Student: This site asks for two things at once: its loops mix positively charged arginines and lysines with prolines, glycines and an aromatic ring, so a binder must answer charge and also cover flat, nonpolar surface. The target is the KANL3/Tex30 alpha/beta hydrolase-like domain-containing protein from Mycobacteriaceae, and the binder is an antibody Fv.
Target sequence: MARELADGPLIAGGHSYGGRQTSMVVAAGDAALDVLTLFSYPVHPPGKPERMRTEHLPDIAAPTVFTHGSSDPFGTLDEVRAAAALIPAPTAVVEIIGARHDLGSKRLNVAALAVDAAVRLLPADRG
Starting heavy-chain and light-chain sequences: VH: EVQLVESGGDLVKPGGSLKLSCAASGFDFDDYYMSWVRQTPDKRLEWVATINYDGSETYYPDSVKGRFTISRDNAKNTLYLQMSSLKSEDSAMYYCARDEDGYSSGPDYWGQGTLVTVSA VL: DIVMTQSPSSLTVTAGEKVTMSCTSSQSLYDIEYEQDLITWYQQKPGQPPKVLIYWNDFRASGVPDRFTGSGSGTDFTLTISSVQAEDLAVYYCQNNVNETSTFGGGTKLELK

The predicted pose of the binder on its target:
């Protein structure tokens, strides 16, 4: 689901499968975003860490935020950081301690943390 | 150690109501989806209800929708099932069950159950 | 709803034998994101609640002995016990987990001679 800001930067992405599909569209050059935001990126199928879904990541030109639960079976935080390192644009990894794939947290505003990280990746217009 | 202890099962007449409780301990209750699953006298298992970790989403099969309400009190680590308009077909052992995400792997821990008998 | 059909309804075998039991679904249980069939197998010993044995088709739950193996794909699934032991006397159930609306098979009862 794309999230458009009136007269502002375009920040878009998705959760899990939808986010991965958006990242592939961006990598193919079929969409231009100011920041790509990926919630619970499914780095590999659960229990199959050798089946990485990272082949397209080196082609992503947009700054990218990964928001990820430390208990997510689709990838450890170390695996997510390794995936983020493949992207040639600036990246950030937002860790949600204790959260699983649905990013449930009673103590944290996950959406706000992700937006804050995305805003920090926007090009500085003053430095 | 994970423990789920159901209570509140009883003999009720058709059309009656009953509220089941499940006391949870040994894990962070509010980090999990919770479910009720029942086992009828012929030993078939039937899913009855699922609730997400904060109670904002609930799910039911058509057979109980509108008659049963799942709820939780995270401050008390307790899961509930309010049953109304009970029918003889609702007679079963009712299990409280812990679930991770409401699908994919199914409930990973089940209580001992509480027996509900609906009989004239 | 997805119909889950188990066969046979009961099996009687000798300790140490290999046992297989079948579960078929009316629709595919395959999930693209998991790259896995979302089926769970349970063991229910007499007087006890069900206990998870296998999830995601072929992943053993913690503490489950290696003699239990899940296999299959699409709509046809098998639970195998490579060498049945006395403590394996139980009813075995399969469950589809492709969404929040789940259904169980009718069970396979395992008995020893």
């Amino acid at each position: 689901m794309a999230r458009e800001l009136a007269d502002g930067p375009l920040i878009a992405g998705g959760h899990s499968y939808g986010g991965r599909q958006t990242s592939m569209v961006v990598a193919a050059g079929d969409a231009a975003l100011d920041v790509l935001t990926l919630f619970s990126y499914p780095v590999h199928p659960p229990g199959k860490p050798e089946r990485m879904r990272t082949e397209h990541l080196p082609d992503i030109a947009a700054p990218t935020v990964f928001t990820h639960g430390s208990s997510d079976p689709f990838g450890t935080l170390d695996e997510v950081r390794a995936a983020a390192a493949l992207i040639p644009a600036p990246t950030a990894v937002v860790e949600i301690i204790g959260a699983r794939h649905d990013l449930g947290s009673k103590r944290l505003n996950v959406a706000a943390l992700a937006v804050d990280a995305a805003v920090r990746l926007l090009p500085a217009d003053r430095g | 150690e994970v423990q789920l202890v159901e209570s509140g099962g009883d003999l009720v007449k058709p059309g009656g109501s009953l509220k089941l409780s499940c006391a949870a301990s040994g894990f962070d209750f509010d980090d999990y989806y919770m479910s009720w699953v029942r086992q009828t006298p012929d030993k078939r298992l039937e899913w009855v209800a699922t609730i997400n970790y904060d109670g904002s989403e609930t799910y039911y099969p058509d057979s109980v929708k509108g008659r049963f309400t799942i709820s939780r009190d995270n401050a008390k680590n307790t899961l509930y099932l309010q049953m109304s308009s009970l029918k003889s077909e609702d007679s079963a052992m009712y299990y409280c069950a812990r679930d991770e995400d409401g699908y994919s792997s199914g409930p990973d821990y089940w209580g001992q159950g509480t027996l509900v008998t609906v009989s004239a | 709803d997805i119909v889950m059909t188990q066969s046979p309804s009961s099996l009687t075998v000798t300790a140490g034998e290999k046992v297989t039991m079948s579960c078929t679904s009316s629709q595919s249980l395959y999930d693209i994101e998991y790259e896995q069939d979302l089926i769970t197998w349970y063991q229910q010993k007499p007087g006890q609640p069900p206990k998870v044995l296998i999830y995601w088709n072929d992943f053993r739950a913690s503490g489950v002995p290696d003699r239990f193996t899940g296999s299959g794909s699409g709509t046809d699934f098998t639970l195998t016990i490579s060498s049945v032991q006395a403590e394996d006397l139980a009813v075995y159930y399969c469950q589809n987990n492709v969404n929040e609306t789940s259904t169980f098979g009718g069970g396979t009862k395992l008995e020893l001679k």

Tutor: Residues are numbered straight along each chain as shown. Keep in mind that every structure and binding effect we discuss is computed, not measured.

Student: Were the binder to carry heavy-chain D30E and E100I with light-chain E33W and Y34R, how would it fare against the best design so far, here the start?

Tutor: Likely much worse, by prediction. In the start, heavy-chain D30 (CDR-H1) pairs with target K106, and E100 (CDR-H3) with target R100. In CDR-L1, light-chain E33 hydrogen-bonds to S16 and the backbone of Y17, while Y34 covers P46 and F74. The model finds no trustworthy placement for the variant, so its new contacts can't be read. One likely factor is that E100I and E33W remove acids from a site rich in positive charge.

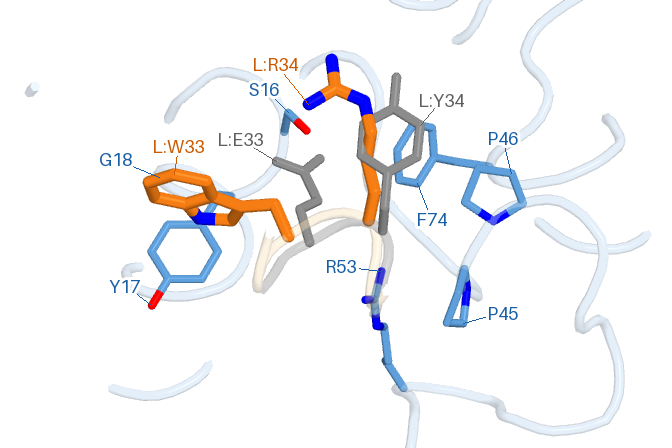
Light-chain E33W and Y34R laid onto the earlier design's pose, old side chains gray and new ones orange, with target residues including Y17, P46, R53 and F74 in blue. Throughout, dashed lines are the polar contacts of just the one model drawn; some don't hold up in repeat predictions, and the text doesn't count them.

Student: Would you keep the heavy-chain D31F, E100W variant or drop it?

Tutor: Drop it; predicted binding suffers. D31, in CDR-H1, offers its backbone to target R100 through a hydrogen bond, and E100 makes a salt bridge with that same arginine. No dependable pose emerges for the pair. Tryptophan has no charge to pair with R100, which may be part of the cost, but the two edits aren't separated.

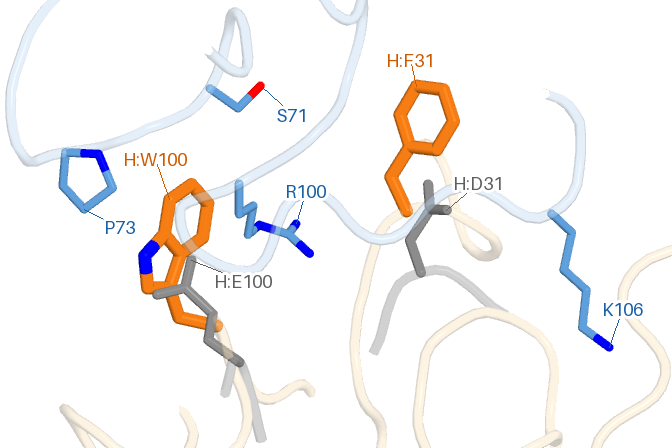
Heavy-chain D31F and E100W, with target S71, P73, R100 and K106.

Student: Would the binder bind better or worse after heavy-chain Y33W, Y53F and E100T plus light-chain Y34F?

Tutor: Much worse, apparently, in the model's ranking. Before the edits, heavy-chain Y33 only grazes target D102, Y53 (CDR-H2) lies against G104, and E100 pairs with R100. Light-chain Y34 covers P46 and F74. The variant's position is unresolved. Threonine, like the tryptophan before it, can't replace E100's charge, though any of the four edits could be responsible.

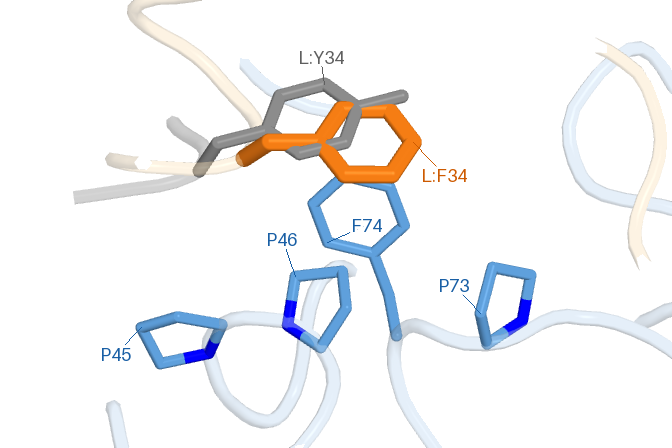
Light-chain Y34F, with target P45, P46, P73 and F74.

Student: Were the binder to carry light-chain Q36N alone, how would it fare against the best design so far?

Tutor: Likely much better, the prediction says, so N36 is carried forward. It is a single edit, so the gain belongs to it. Yet this CDR-L1 residue has only a marginal contact with target K48, both before and after. Asparagine is a slightly shorter relative of glutamine, and the contacts don't explain why that helps.

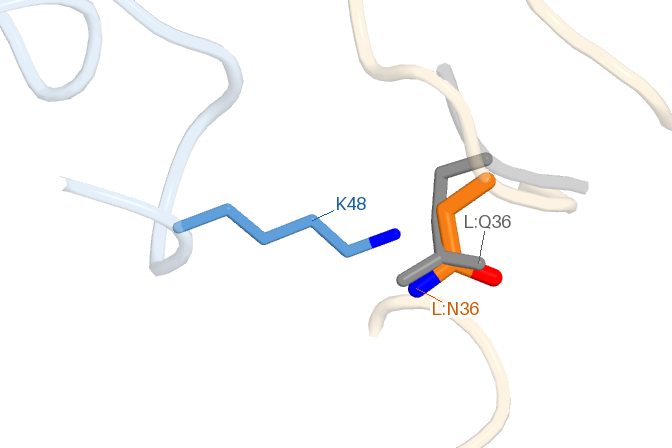
Light-chain Q36N beside target K48.

Student: With N36 in place, would you keep the heavy-chain D31S variant or drop it?

Tutor: Either way; predicted binding hardly shifts, and the best design so far keeps D31. The hydrogen bond to target R100 survives, and heavy-chain Y33 gains one to D102. Since the bond at position 31 comes from the binder's backbone, it probably doesn't depend on the aspartate side chain.

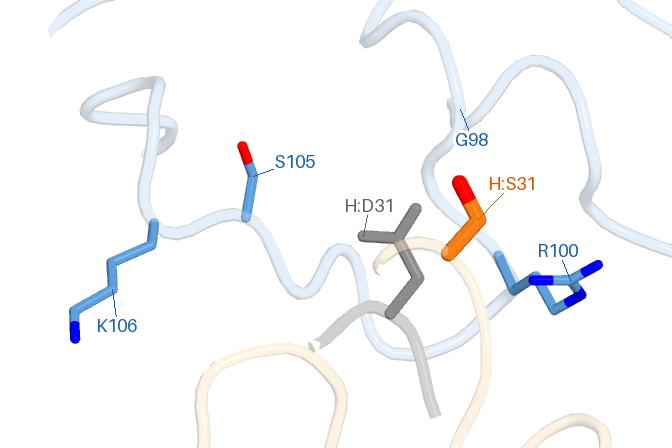
Heavy-chain D31S, with target G98, R100, S105 and K106.

Student: Would the binder bind better or worse after heavy-chain Y32V and Y53R?

Tutor: Neither; it should be similar by prediction, and neither edit is carried forward. Position 32 touches target R100 only lightly with either residue. At position 53, tyrosine hydrogen-bonds to D102 and lies over D102 and G104. Arginine swaps that for a salt bridge with D102, but sits near the like-charged R100. That attraction and repulsion may roughly cancel.

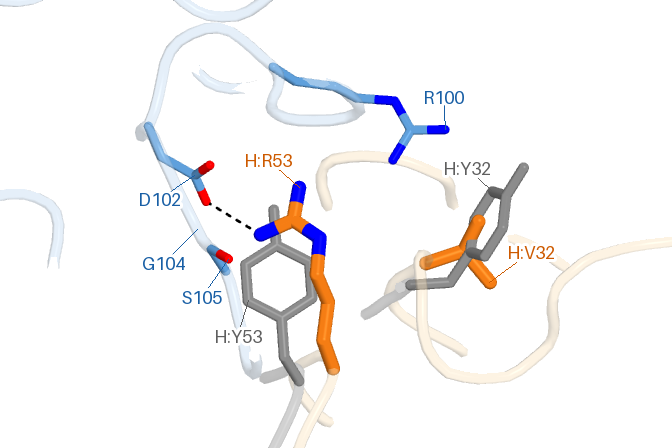
Heavy-chain Y32V and Y53R, with target R100, D102, G104 and S105.

Student: Were the binder to carry heavy-chain Y33E and Y53K with light-chain Y34V and E35V, how would it fare?

Tutor: Likely much worse than the best design so far, according to the model. Light-chain E35 makes salt bridges with target R51 and R53, rests on P45, and bonds to K48 through its backbone. Y34 covers P46 and F74, while heavy-chain Y53 holds D102. No clear pose comes out for the variant. Valine at 35 can't form those salt bridges, a plausible share of the loss among four edits.

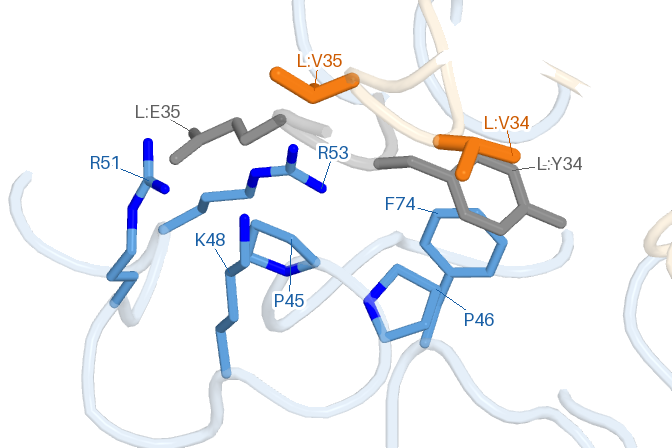
Light-chain Y34V and E35V, with target residues including P46, R51, R53 and F74.

Student: Would you keep the variant with heavy-chain D30G, Y33F and Y53F and light-chain Y34D, or drop it?

Tutor: Drop it; predicted binding suffers badly. In the best design so far, heavy-chain D30 and Y33 make only light contact, with target K106 and D102 respectively. Y53 does more, bonding to D102. Light-chain Y34 sits on P46 and F74, and an aspartate there would put charge against nonpolar surface, which may hurt. The model can't place the variant reliably, so that stays a guess.

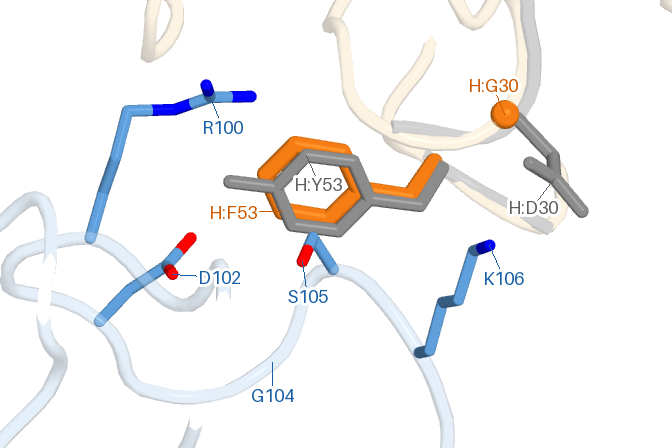
Heavy-chain D30G and Y53F laid onto the earlier design's pose, with target residues including R100, D102 and K106.

Student: Would the binder bind better or worse after heavy-chain Y33F and light-chain Y34L?

Tutor: Better, by prediction, and both edits are carried forward. Heavy-chain F33 still just grazes target D102. Light-chain L34 keeps its contact with P46 but gives up F74, which heavy-chain Y103 (CDR-H3) now covers along with H101. Light-chain E33 also gains a salt bridge with R20, while F59 loses its contact with K48. Perhaps the smaller leucine makes room for Y103, though the edits came as a pair.

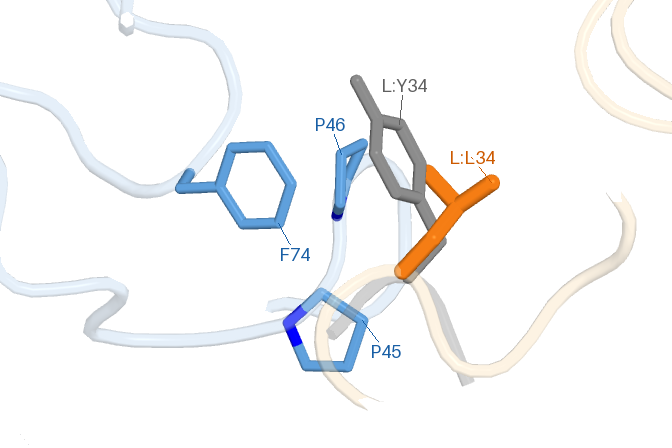
Light-chain Y34L, with target P45, P46 and F74.

Student: Now F33 and L34 are the reference. Were the binder to carry heavy-chain F33Y, Y53S and G102S with light-chain L34T, how would it fare?

Tutor: Likely much worse than the best design so far, the model suggests. Heavy-chain F33 and G102 contribute little, each lightly touching target D102. Y53 bonds to D102 and covers G104, and light-chain L34 rests on P46. The variant has no settled pose. Threonine is more polar than leucine and so probably suits the proline less well, but the blame can't be divided.

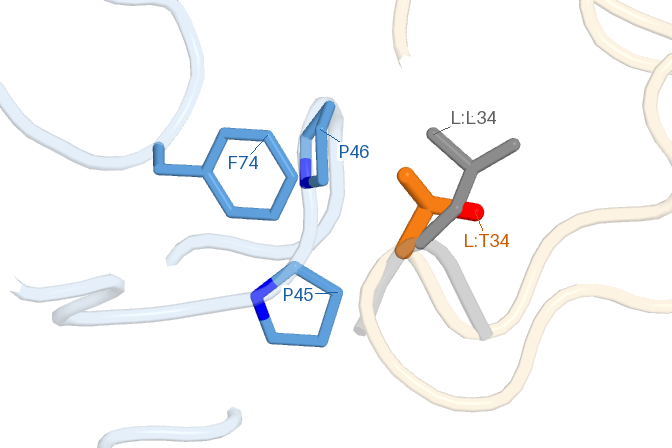
Light-chain L34T, with target P45, P46 and F74.

Student: Would you keep the variant with heavy-chain D54R and Y103W and light-chain I32L and E33T, or drop it?

Tutor: Drop it; predicted binding suffers badly. Heavy-chain D54 (CDR-H2) lies against target K106, and Y103 against F74 and H101. Light-chain I32 covers Y17, and E33 forms salt bridges with R20 and R53. Where the variant would sit is unclear. Threonine carries no charge for those two arginines, one likely cost among several possible ones.

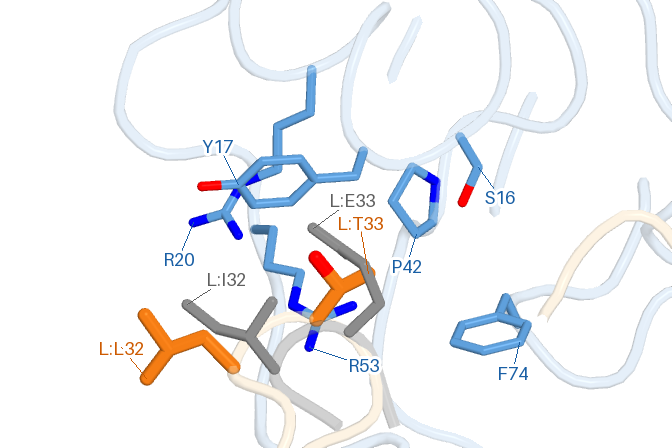
Light-chain I32L and E33T, with target residues including Y17, R20, R53 and F74.

Student: Would the binder bind better or worse after heavy-chain D54E and G102Y plus light-chain E35M and F59Y?

Tutor: Much worse, apparently, in the predictions, and here the contacts can be compared. Heavy-chain E54 loses D54's hold on target K106, while Y102 gains contact with H15 and D102. Light-chain Y59 (CDR-L2) adds hydrogen bonds to the backbone of P46 and G47. M35 still touches P45 and keeps the backbone bond to K48, but its salt bridges with R51 and R53 are gone. Losing that charge pairing may outweigh the gains. Elsewhere, heavy-chain D31 also drops a salt bridge with R107.

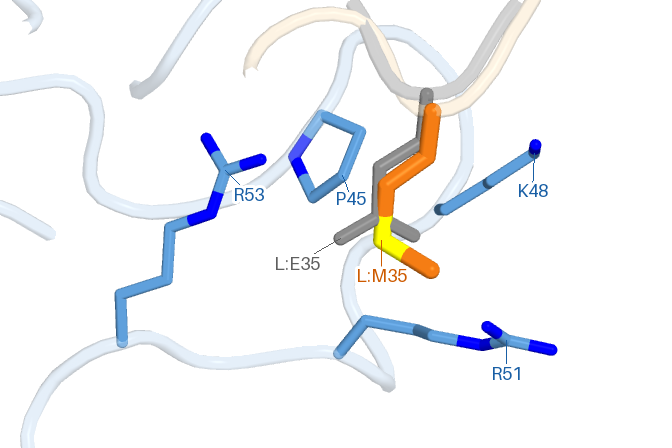
Light-chain E35M, with target P45, K48, R51 and R53.

Student: Were the binder to carry heavy-chain Y103W with light-chain I32V, L34I and W56I, how would it fare?

Tutor: Likely much worse than the best design so far, by prediction. Heavy-chain Y103 covers target F74 and H101. On the light chain, I32 meets Y17, L34 meets P46, and W56 (CDR-L2) spans P46 and P73. The model gives no firm pose. Isoleucine lacks tryptophan's broad aromatic surface, so W56I may weaken the proline contacts, but nothing isolates it.

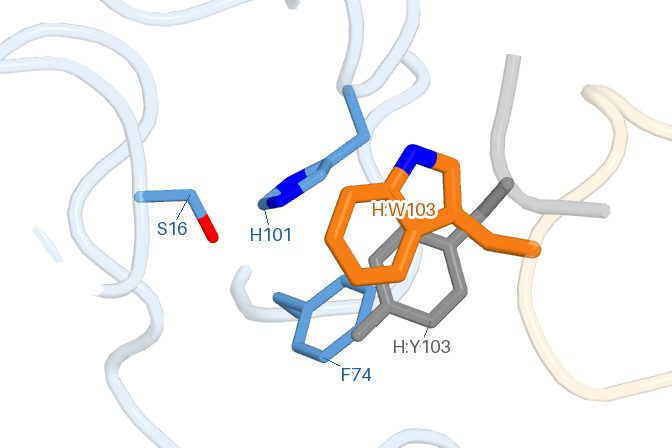
Heavy-chain Y103W, with target S16, F74 and H101.

Student: Would you keep the light-chain E35V, F59N variant or drop it?

Tutor: Drop it; predicted binding suffers badly. E35 again stands to lose its salt bridges with target R51 and R53, since valine is uncharged. F59 lies on P46 and G47, where asparagine is smaller and polar. The variant's pose is too uncertain to show which edit matters more.

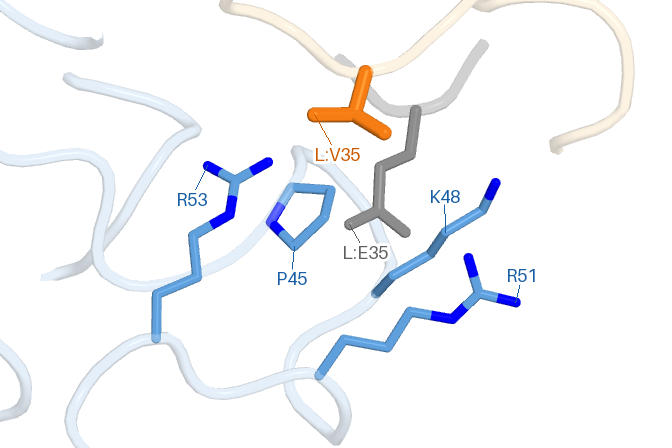
Light-chain E35V, with target P45, K48, R51 and R53.

Student: Would the binder bind better or worse after heavy-chain D28S, E100Q and G102Y plus light-chain D37S?

Tutor: Better, the model predicts, and all four edits are carried forward. Heavy-chain D28 and light-chain D37 have no steady target contact before or after. By now heavy-chain E100 has none either, whereas Q100 lies against target R100. Y102 loses G102's faint touch on D102. Nearby, heavy-chain D101 gains a salt bridge with R100, despite sitting close to the like-charged D102. That new charge pairing may help, but the credit can't be assigned to one edit.

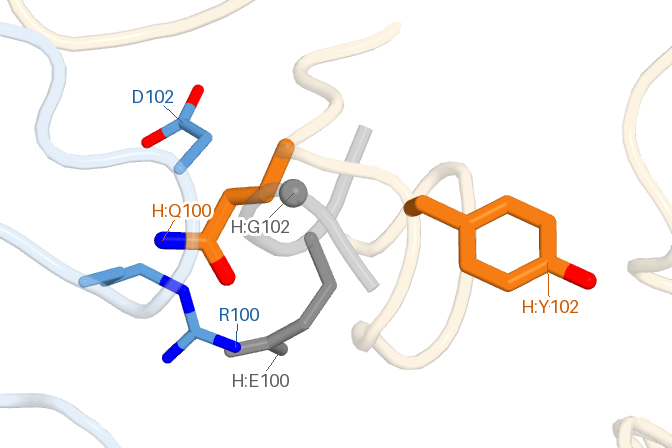
Heavy-chain E100Q and G102Y, with target R100 and D102.

Student: So which design finishes as the overall best?

Tutor: That last variant, predicted to bind much better than the start. It carries heavy-chain D28S, Y33F, E100Q and G102Y, and light-chain Y34L, Q36N and D37S.
Final heavy-chain and light-chain sequences: VH: EVQLVESGGDLVKPGGSLKLSCAASGFSFDDYFMSWVRQTPDKRLEWVATINYDGSETYYPDSVKGRFTISRDNAKNTLYLQMSSLKSEDSAMYYCARDQDYYSSGPDYWGQGTLVTVSA VL: DIVMTQSPSSLTVTAGEKVTMSCTSSQSLYDIELENSLITWYQQKPGQPPKVLIYWNDFRASGVPDRFTGSGSGTDFTLTISSVQAEDLAVYYCQNNVNETSTFGGGTKLELK

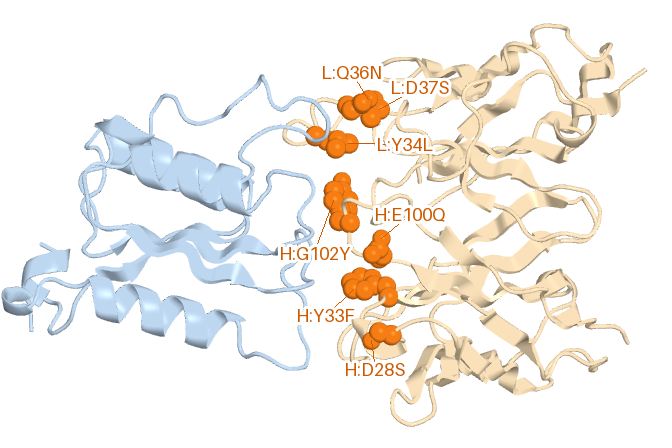
The whole final complex, target pale blue and binder pale orange, with side chains that differ from the start as orange spheres.

Student: What does this target want from a binder?

Tutor: The predictions favor acids on the light chain facing the arginines: E35 for R51 and R53, E33 for R20 and R53. Every replacement tried at either position falls in a much worse variant, though always alongside other edits.

Next to them, nonpolar and aromatic side chains suit the prolines and F74: light-chain L34, W56 and F59, and heavy-chain Y103. At light-chain 34, leucine comes with a gain, while charged, polar and even some other nonpolar choices appear only in losing groups, so shape may matter too.

On the heavy chain, Y53 serves D102 and G104. Arginine there looks tolerable, but phenylalanine, lysine and serine appear only in much worse groups. D30 lies against K106, and D101 pairs with R100. Position 100 depends on context: glutamine arrives with a gain only once E100 has lost its steady contact.

So the predictions advise against stripping the light-chain acids, putting charge or polarity against the prolines, or trimming the large aromatics. And Q36N is a reminder that a large predicted gain can come without a visible reason.